# Fitting a nanobody to a bacterial anti-sigma factor antagonist

The starting design is a nanobody that sits against a mostly helical face of a bacterial anti-sigma factor antagonist, touching it with all three binding loops (CDRs). All structures and effects on binding described here come from computational prediction, not laboratory measurement.

Target sequence: MEVDERKENGITILVLKGRLDSNTSDQFGEKLYSLIQAGENKLVLDLGGVDYISSAGLRVIIKSVKDLKRIDGQLCLCSMKDYIREIFDLSGIATILPIHPTLEESLHAL

Starting nanobody: QVQLVESGGGLVQVGGSLRLSCVVSGSISPTSFMGWYRQAPGKRREMVADILNEILPEYAGSVKGRFTISRDNAKKTSYLQMNNVKPEDTGVYYCRLEQDGDYWGQGTQVTVSS

Backbone model:
Amino acid sequence: MEVDERKENGITILVLKGRLDSNTSDQFGEKLYSLIQAGENKLVLDLGGVDYISSAGLRVIIKSVKDLKRIDGQLCLCSMKDYIREIFDLSGIATILPIHPTLEESLHAL
Amino acid sequence: QVQLVESGGGLVQVGGSLRLSCVVSGSISPTSFMGWYRQAPGKRREMVADILNEILPEYAGSVKGRFTISRDNAKKTSYLQMNNVKPEDTGVYYCRLEQDGDYWGQGTQVTVSS
Repeated sequence: MEVDERKENGITILVLKGRLDSNTSDQFGEKLYSLIQAGENKLVLDLGGVDYISSAGLRVIIKSVKDLKRIDGQLCLCSMKDYIREIFDLSGIATILPIHPTLEESLHAL
Repeated sequence: QVQLVESGGGLVQVGGSLRLSCVVSGSISPTSFMGWYRQAPGKRREMVADILNEILPEYAGSVKGRFTISRDNAKKTSYLQMNNVKPEDTGVYYCRLEQDGDYWGQGTQVTVSS
């Protein structure tokens, strides 16, 4: 899984490509944790390149939502393929963080 | 506050089946993980199966195709159906709930005999 980091107007954008599963989620979780520890409190994950997500991947996202909440930060997701978005809807995770169709919408919401 | 009670452990023949249950007392979140872990003598506790809400099961490679995890949020219960058991499945099986914290049951013994 590839992660491209960008910054725009005080917002950290992570563009993901590939699979967010048990083989990739630990390293991604460490990257998110280090950003939060460094004080990044406005994060967007662009999931447009994500083809697969497992429960291990969702665990990392849920943890990051909680970690950011502790520092009054926010995590937004965007650009999901329909079948990936359905996983978030059915699991109930869509109720705990904002999800937008596009990166631009997530940036405006932050 | 939150307690987990496992049941269904016992002796089972190689190739047989056994069903474990874990009932949660207290609050349970749909965005929580329920799982089954096991510990054989002299080994570390390892993940067997895990499920987010009622829909996203994940399995250790050693049990994939033989074990099925399910979860009924209305009954606050997780199930582990163990089919075609092998001697290496012997161990203490622990239920786990991960939500606002990490909660574990007391464990139930599963012994696979020939």

Residues are numbered sequentially along each chain, not by an antibody scheme. In CDR1, the nanobody's Phe33 rests on target Ser55, Arg59 and Ile62. CDR2 covers target Leu58, Ile87, Leu90 and Ser91. The nanobody's Asp50 and Glu98 both form salt bridges with target Arg59, which also lies near the like charge of nanobody Arg96.

Each step mutates the working design, meaning the best nanobody so far, and is compared with it.

## Step 1

Problem: Thr31, in CDR1, lies against target Gly92 and Ile93. Is the Thr31 to Ile variant predicted to bind worse?

Solution: No, better. Ile31 keeps both contacts and reaches target Ile96, although nanobody Asn53 loses its hydrogen bond to the backbone of target Leu90. A larger, nonpolar side chain probably suits the two target isoleucines. Ile31 joins the working design.

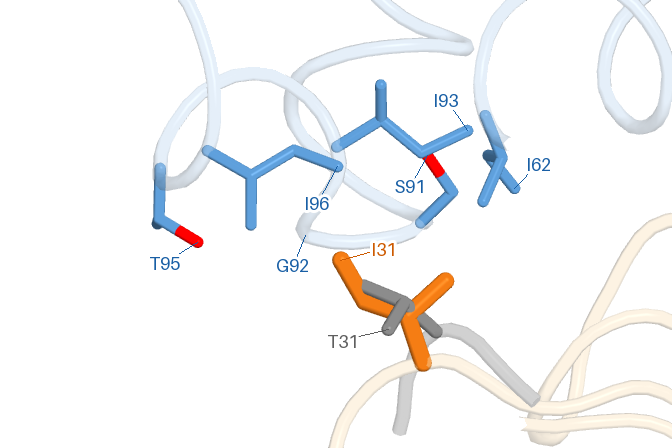
Thr31 to Ile near target Gly92, Ile93 and Ile96, with the old side chain gray, the new one orange and target residues blue. The close-ups each come from a single predicted structure, whose polar contacts are dashed; the text counts only contacts that most of the models share.

## Step 2

Problem: Glu58, in CDR2, hydrogen-bonds to target Ser55. Does the Glu58 to Trp variant retain less predicted affinity than the working design?

Solution: No, it retains about the same. The ring lies against target Ser54, Ser55 and Leu58, but the hydrogen bond goes and other contacts shift. Gains and losses seem to cancel, so Glu58 stays for now.

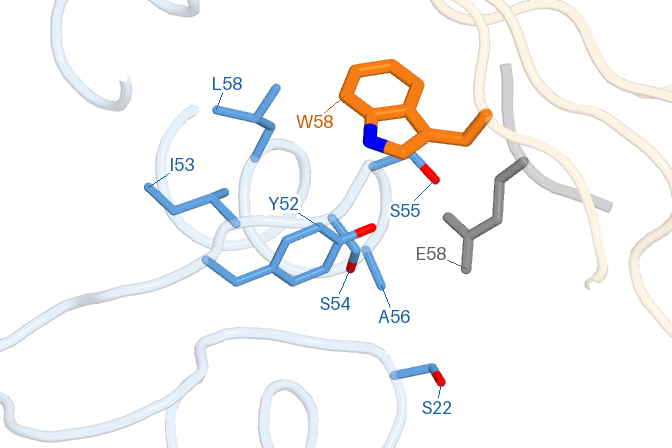
Glu58 to Trp beside target Ser54, Ser55 and Leu58.

## Step 3

Problem: Glu58 bonds to target Ser55, while Glu98, in CDR3, leans on target Arg59 and forms a salt bridge with it. What consequence do Glu58 to Trp and Glu98 to Trp together have for predicted binding?

Solution: It becomes much stronger. Trp58 packs as in step 2 and adds a hydrogen bond to the backbone of target Ile53. Trp98 rests on target Arg59 and Ile62, where an aromatic ring can plausibly cover both arginine and aliphatic surface. Since Trp58 alone changes little, Trp98 makes the difference, though it may need its partner. Both are carried forward.

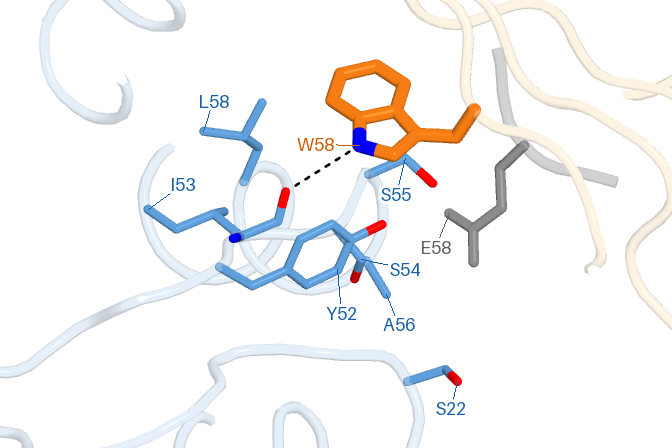
Glu58 to Trp, one of the two mutations, beside target Ile53, Ser54, Ser55 and Leu58.

## Step 4

Problem: Leu56, in CDR2, touches target Ile87, Leu90 and Ser91. Is the Leu56 to Ser variant expected to bind worse?

Solution: No, about equally. Serine makes no lasting contact with the target, which suggests that the leucine's packing brings little net benefit. The working design keeps Leu56.

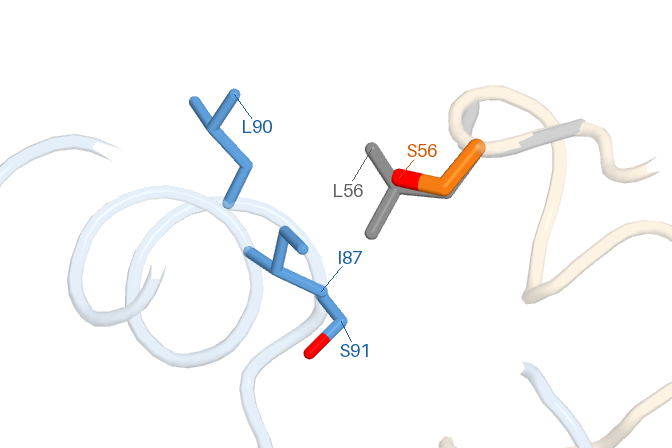
Leu56 to Ser near target Ile87, Leu90 and Ser91.

## Step 5

Problem: Trp58 bonds to the backbone of target Ile53 and covers target Ser54, Ser55 and Leu58. Does the Trp58 to Asp variant retain less predicted affinity?

Solution: Yes, far less, and the model cannot place it reliably on the target. Aspartate is probably too short to replace the ring's packing or its hydrogen bond. Trp58 stays.

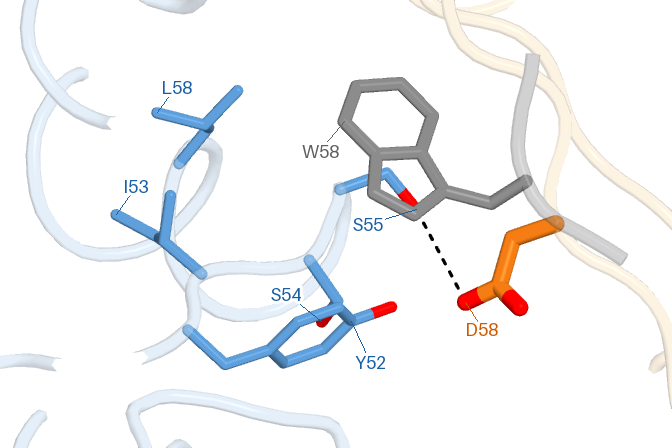
Trp58 to Asp near target Ile53, Ser54, Ser55 and Leu58.

## Step 6

Problem: Leu52, in CDR2, sits against target Ser91. What consequence does Leu52 to Tyr have for predicted binding?

Solution: It becomes much weaker, with no dependable binding arrangement. A rigid ring may be too bulky for this spot. Leu52 is retained.

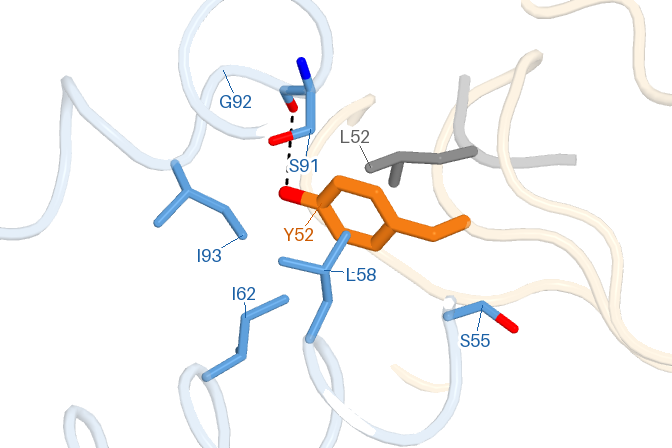
Leu52 to Tyr among target Leu58, Ile62, Ser91 and Ile93.

## Step 7

Problem: Phe33 now contacts target Ser55, Leu58, Arg59 and Ile62. Is the Phe33 to Gln variant predicted to bind worse?

Solution: Yes, far worse, and its position on the target is uncertain. A flexible, polar side chain is likely a poor substitute for a flat ring on this partly hydrophobic stretch of helix. Phe33 remains.

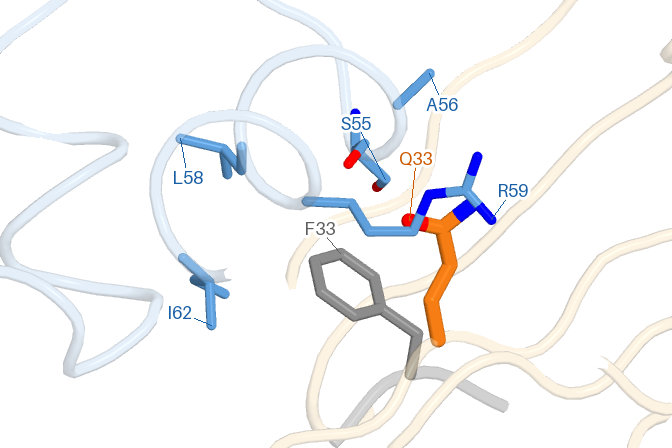
Phe33 to Gln facing target Ser55, Leu58, Arg59 and Ile62.

## Step 8

Problem: Asp100, in CDR3, only grazes target Lys66. Does the Asp100 to Glu variant retain less computed affinity?

Solution: No, it retains roughly the same. Glutamate also just brushes the lysine, so with the charge preserved, the extra length seems to matter little. Asp100 stays.

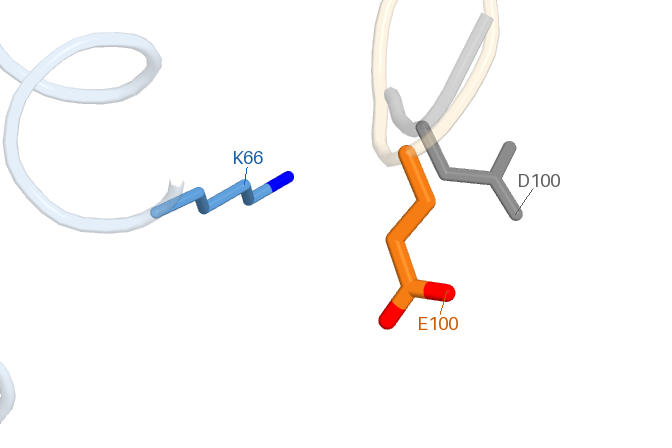
Asp100 to Glu near target Lys66.

## Step 9

Problem: The ring of Phe33 spans target Ser55, Leu58, Arg59 and Ile62. What consequence does Phe33 to Asp have for modelled binding?

Solution: It becomes far weaker, and no trustworthy complex emerges. Aspartate could in principle pair with target Arg59, but it removes the ring and puts a charge beside hydrophobic residues, which probably costs more. Phe33 is kept.

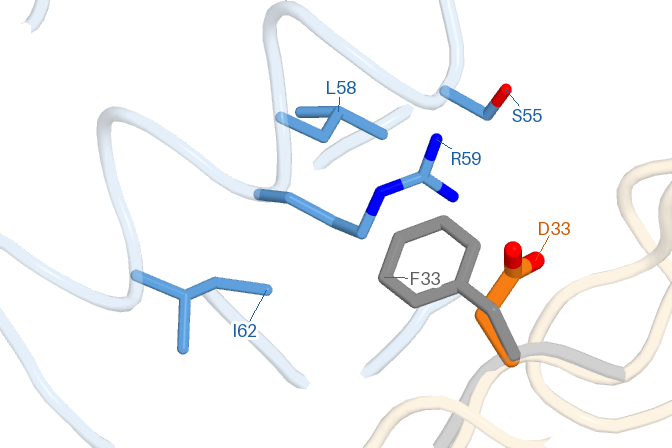
Phe33 to Asp, laid onto the working design's pose, with target Ser55, Leu58, Arg59 and Ile62.

## Step 10

Problem: Asp100 makes only a glancing contact with target Lys66. Is the Asp100 to Gln variant expected to bind worse?

Solution: Yes, much worse, with no reliable placement. Since glutamate is tolerated, negative charge may matter here, but so faint a contact does not explain so large a loss. The working design is unchanged.

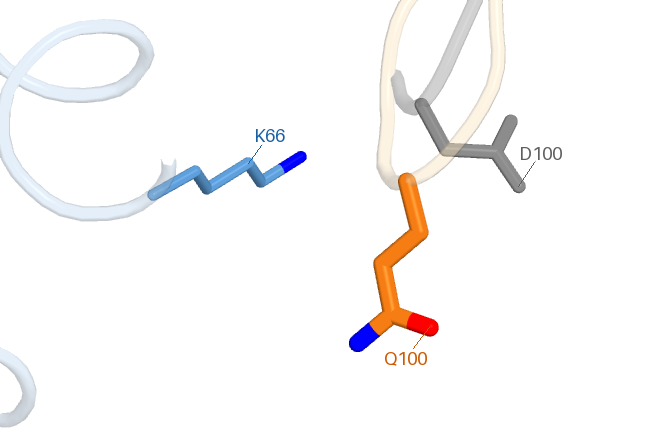
Asp100 to Gln near target Lys66.

## Step 11

Problem: Leu52 packs against target Ser91 alone. Does the Leu52 to Phe variant retain less predicted affinity?

Solution: Yes, far less, even though Phe52 touches target Leu58, Ile62, Ser91 and Ile93. Nanobody Ile31 and Ile55 also gain contacts, while Asp50 and Leu56 lose some. The ring may wedge its neighbors out of position, so touching more residues need not mean fitting better. Leu52 stays.

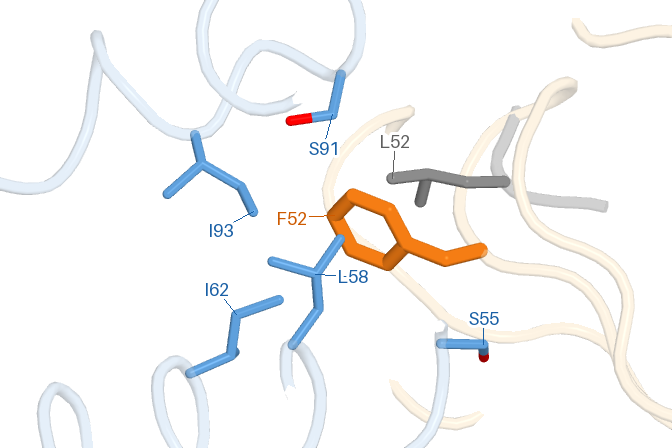
Leu52 to Phe among target Leu58, Ile62, Ser91 and Ile93.

## Step 12

Problem: Ile31 touches target Ile93 and Ile96, and Phe33 touches target Ser55, Leu58, Arg59 and Ile62. What consequence do Ile31 to Met and Phe33 to Trp together have for predicted binding?

Solution: It becomes much weaker. Met31 keeps only target Ile93, while Trp33 meets the same residues as phenylalanine. Nanobody Asp50 stops packing on target Ser55, and nanobody Asn53 loses its bond to the backbone of target Ser91. The pair may disturb a close fit, but neither mutation can be blamed alone. Both are dropped.

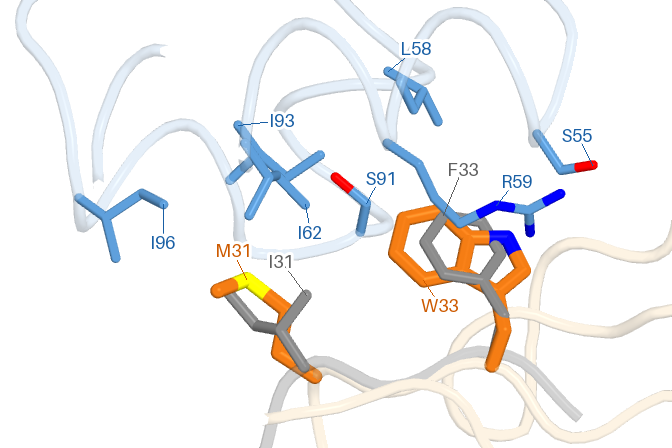
Ile31 to Met and Phe33 to Trp, with target Ser55, Leu58, Arg59, Ile62, Ile93 and Ile96.

## Step 13

Problem: Asp50, in CDR2, packs against and hydrogen-bonds to target Ser55, and forms a salt bridge with target Arg59. Is the Asp50 to Tyr variant predicted to bind worse?

Solution: Yes, far worse, and the model finds no convincing way to seat it. Tyrosine cannot form the salt bridge and probably crowds a site suited to a small acid. Asp50 remains.

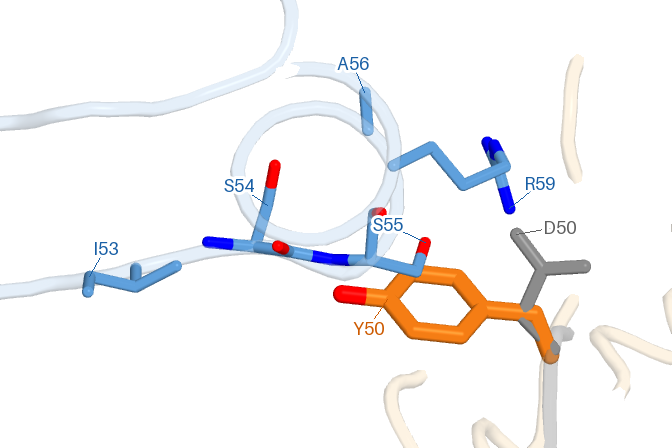
Asp50 to Tyr, laid onto the working design's pose, near target Ser55 and Arg59.

## Step 14

Problem: Leu52 touches target Ser91, and Leu56 touches target Ile87, Leu90 and Ser91. Does a variant with Leu52 to Tyr and Leu56 to Val retain less predicted affinity?

Solution: Yes, it retains less. Tyr52 meets target Ser91 and Ile93, while Val56 keeps target Leu90 and Ser91. Nanobody Ile31 shifts from target Ile93 to Ile62, and nanobody Asn53 loses its bond to the target backbone. The drop is milder than with Tyr52 alone, so the smaller valine may help the loop accommodate the ring. Neither mutation is kept.

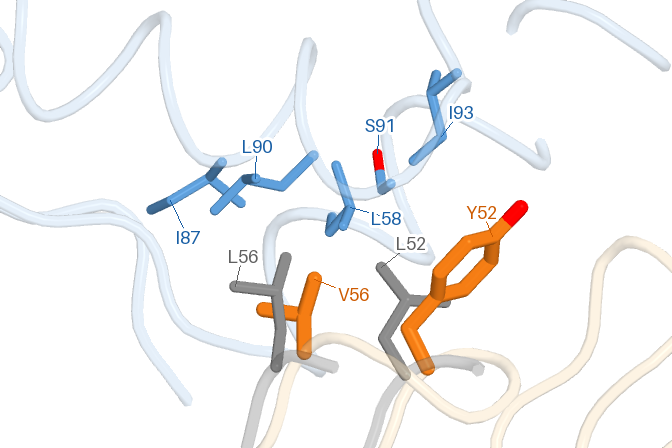
Leu52 to Tyr and Leu56 to Val near target Ile87, Leu90, Ser91 and Ile93.

## Step 15

Problem: Leu56 lies across target Ile87, Leu90 and Ser91. What consequence does Leu56 to Thr have for predicted binding?

Solution: It becomes stronger. Thr56 touches only target Ile87, and neighboring nanobody Ile55 now rests on target Leu90. Threonine may be compact enough to let the loop settle while keeping a contact that serine lacks, though the contacts alone do not establish this. Thr56 enters the working design.

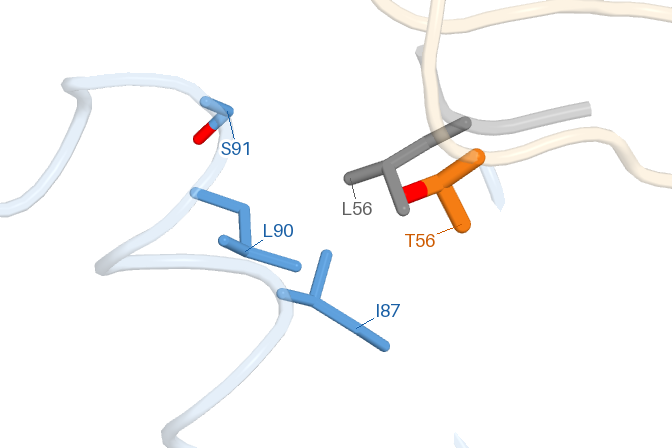
Leu56 to Thr near target Ile87, Leu90 and Ser91.

## Step 16

Problem: Trp58 bonds to the backbone of target Ile53 and now packs against target Ser54, Ser55, Leu58 and Ile87. Is the Trp58 to Tyr variant expected to bind worse?

Solution: Yes, much worse. Tyr58 touches only the two target serines, and nanobody Thr56 loses target Ile87. Being aromatic is apparently not enough, since the smaller ring misses both the hydrophobic residues and the backbone bond. Trp58 stays.

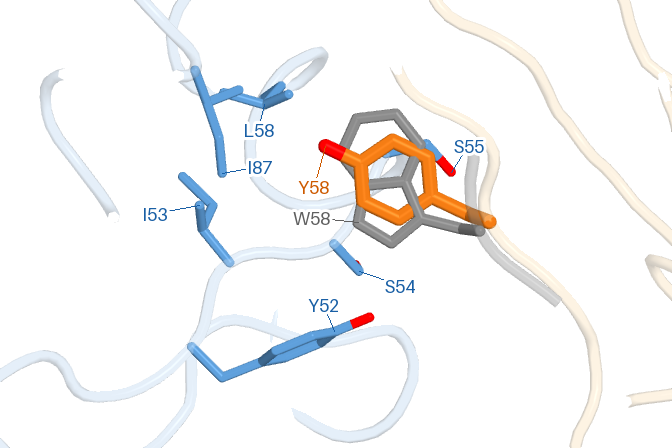
Trp58 to Tyr near target Ile53, Ser54, Ser55, Leu58 and Ile87.

## Step 17

Problem: Asp50 holds target Ser55 by a hydrogen bond and target Arg59 by a salt bridge. Does the Asp50 to Lys variant retain less predicted affinity?

Solution: Yes, far less, and it has no well-defined position on the target. Reversing the charge probably turns attraction to the arginine into repulsion, on top of that from nanobody Arg96. Asp50 is kept.

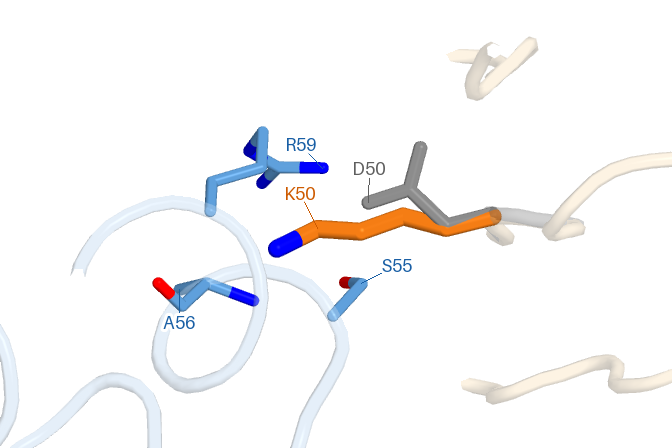
Asp50 to Lys, laid onto the working design's pose, near target Ser55 and Arg59.

## What this target wants from a binder

The best design overall comes from step 15 and carries Ile31, Thr56, Trp58 and Trp98. It is predicted to bind far better than the start, and its interface is modelled with confidence.

Final nanobody: QVQLVESGGGLVQVGGSLRLSCVVSGSISPISFMGWYRQAPGKRREMVADILNEITPWYAGSVKGRFTISRDNAKKTSYLQMNNVKPEDTGVYYCRLWQDGDYWGQGTQVTVSS

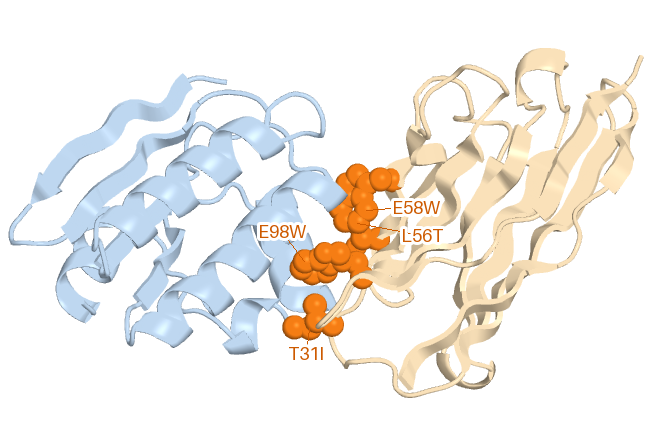
The final complex, with the target pale blue, the nanobody pale orange and the side chains that differ from the start as orange spheres.

The predictions favor aromatic rings along the target's Ser55 to Ile62 helix: phenylalanine at nanobody position 33, and tryptophans together at 58 and 98. They favor aspartate at 50, which pairs with target Arg59 and Ser55. On the other side of the site, they prefer isoleucine at 31 against target Ile93 and Ile96, leucine at 52 against target Ser91, and a compact threonine at 56 against target Ile87. Either acid serves at 100.

They disfavor polar replacements at nanobody position 33, a ring or positive charge at 50, rings at 52, aspartate or tyrosine in place of Trp58, glutamine at 100, and Met31 combined with Trp33. Added bulk is predicted to pay only at particular positions, and extra contacts alone are a poor guide to which.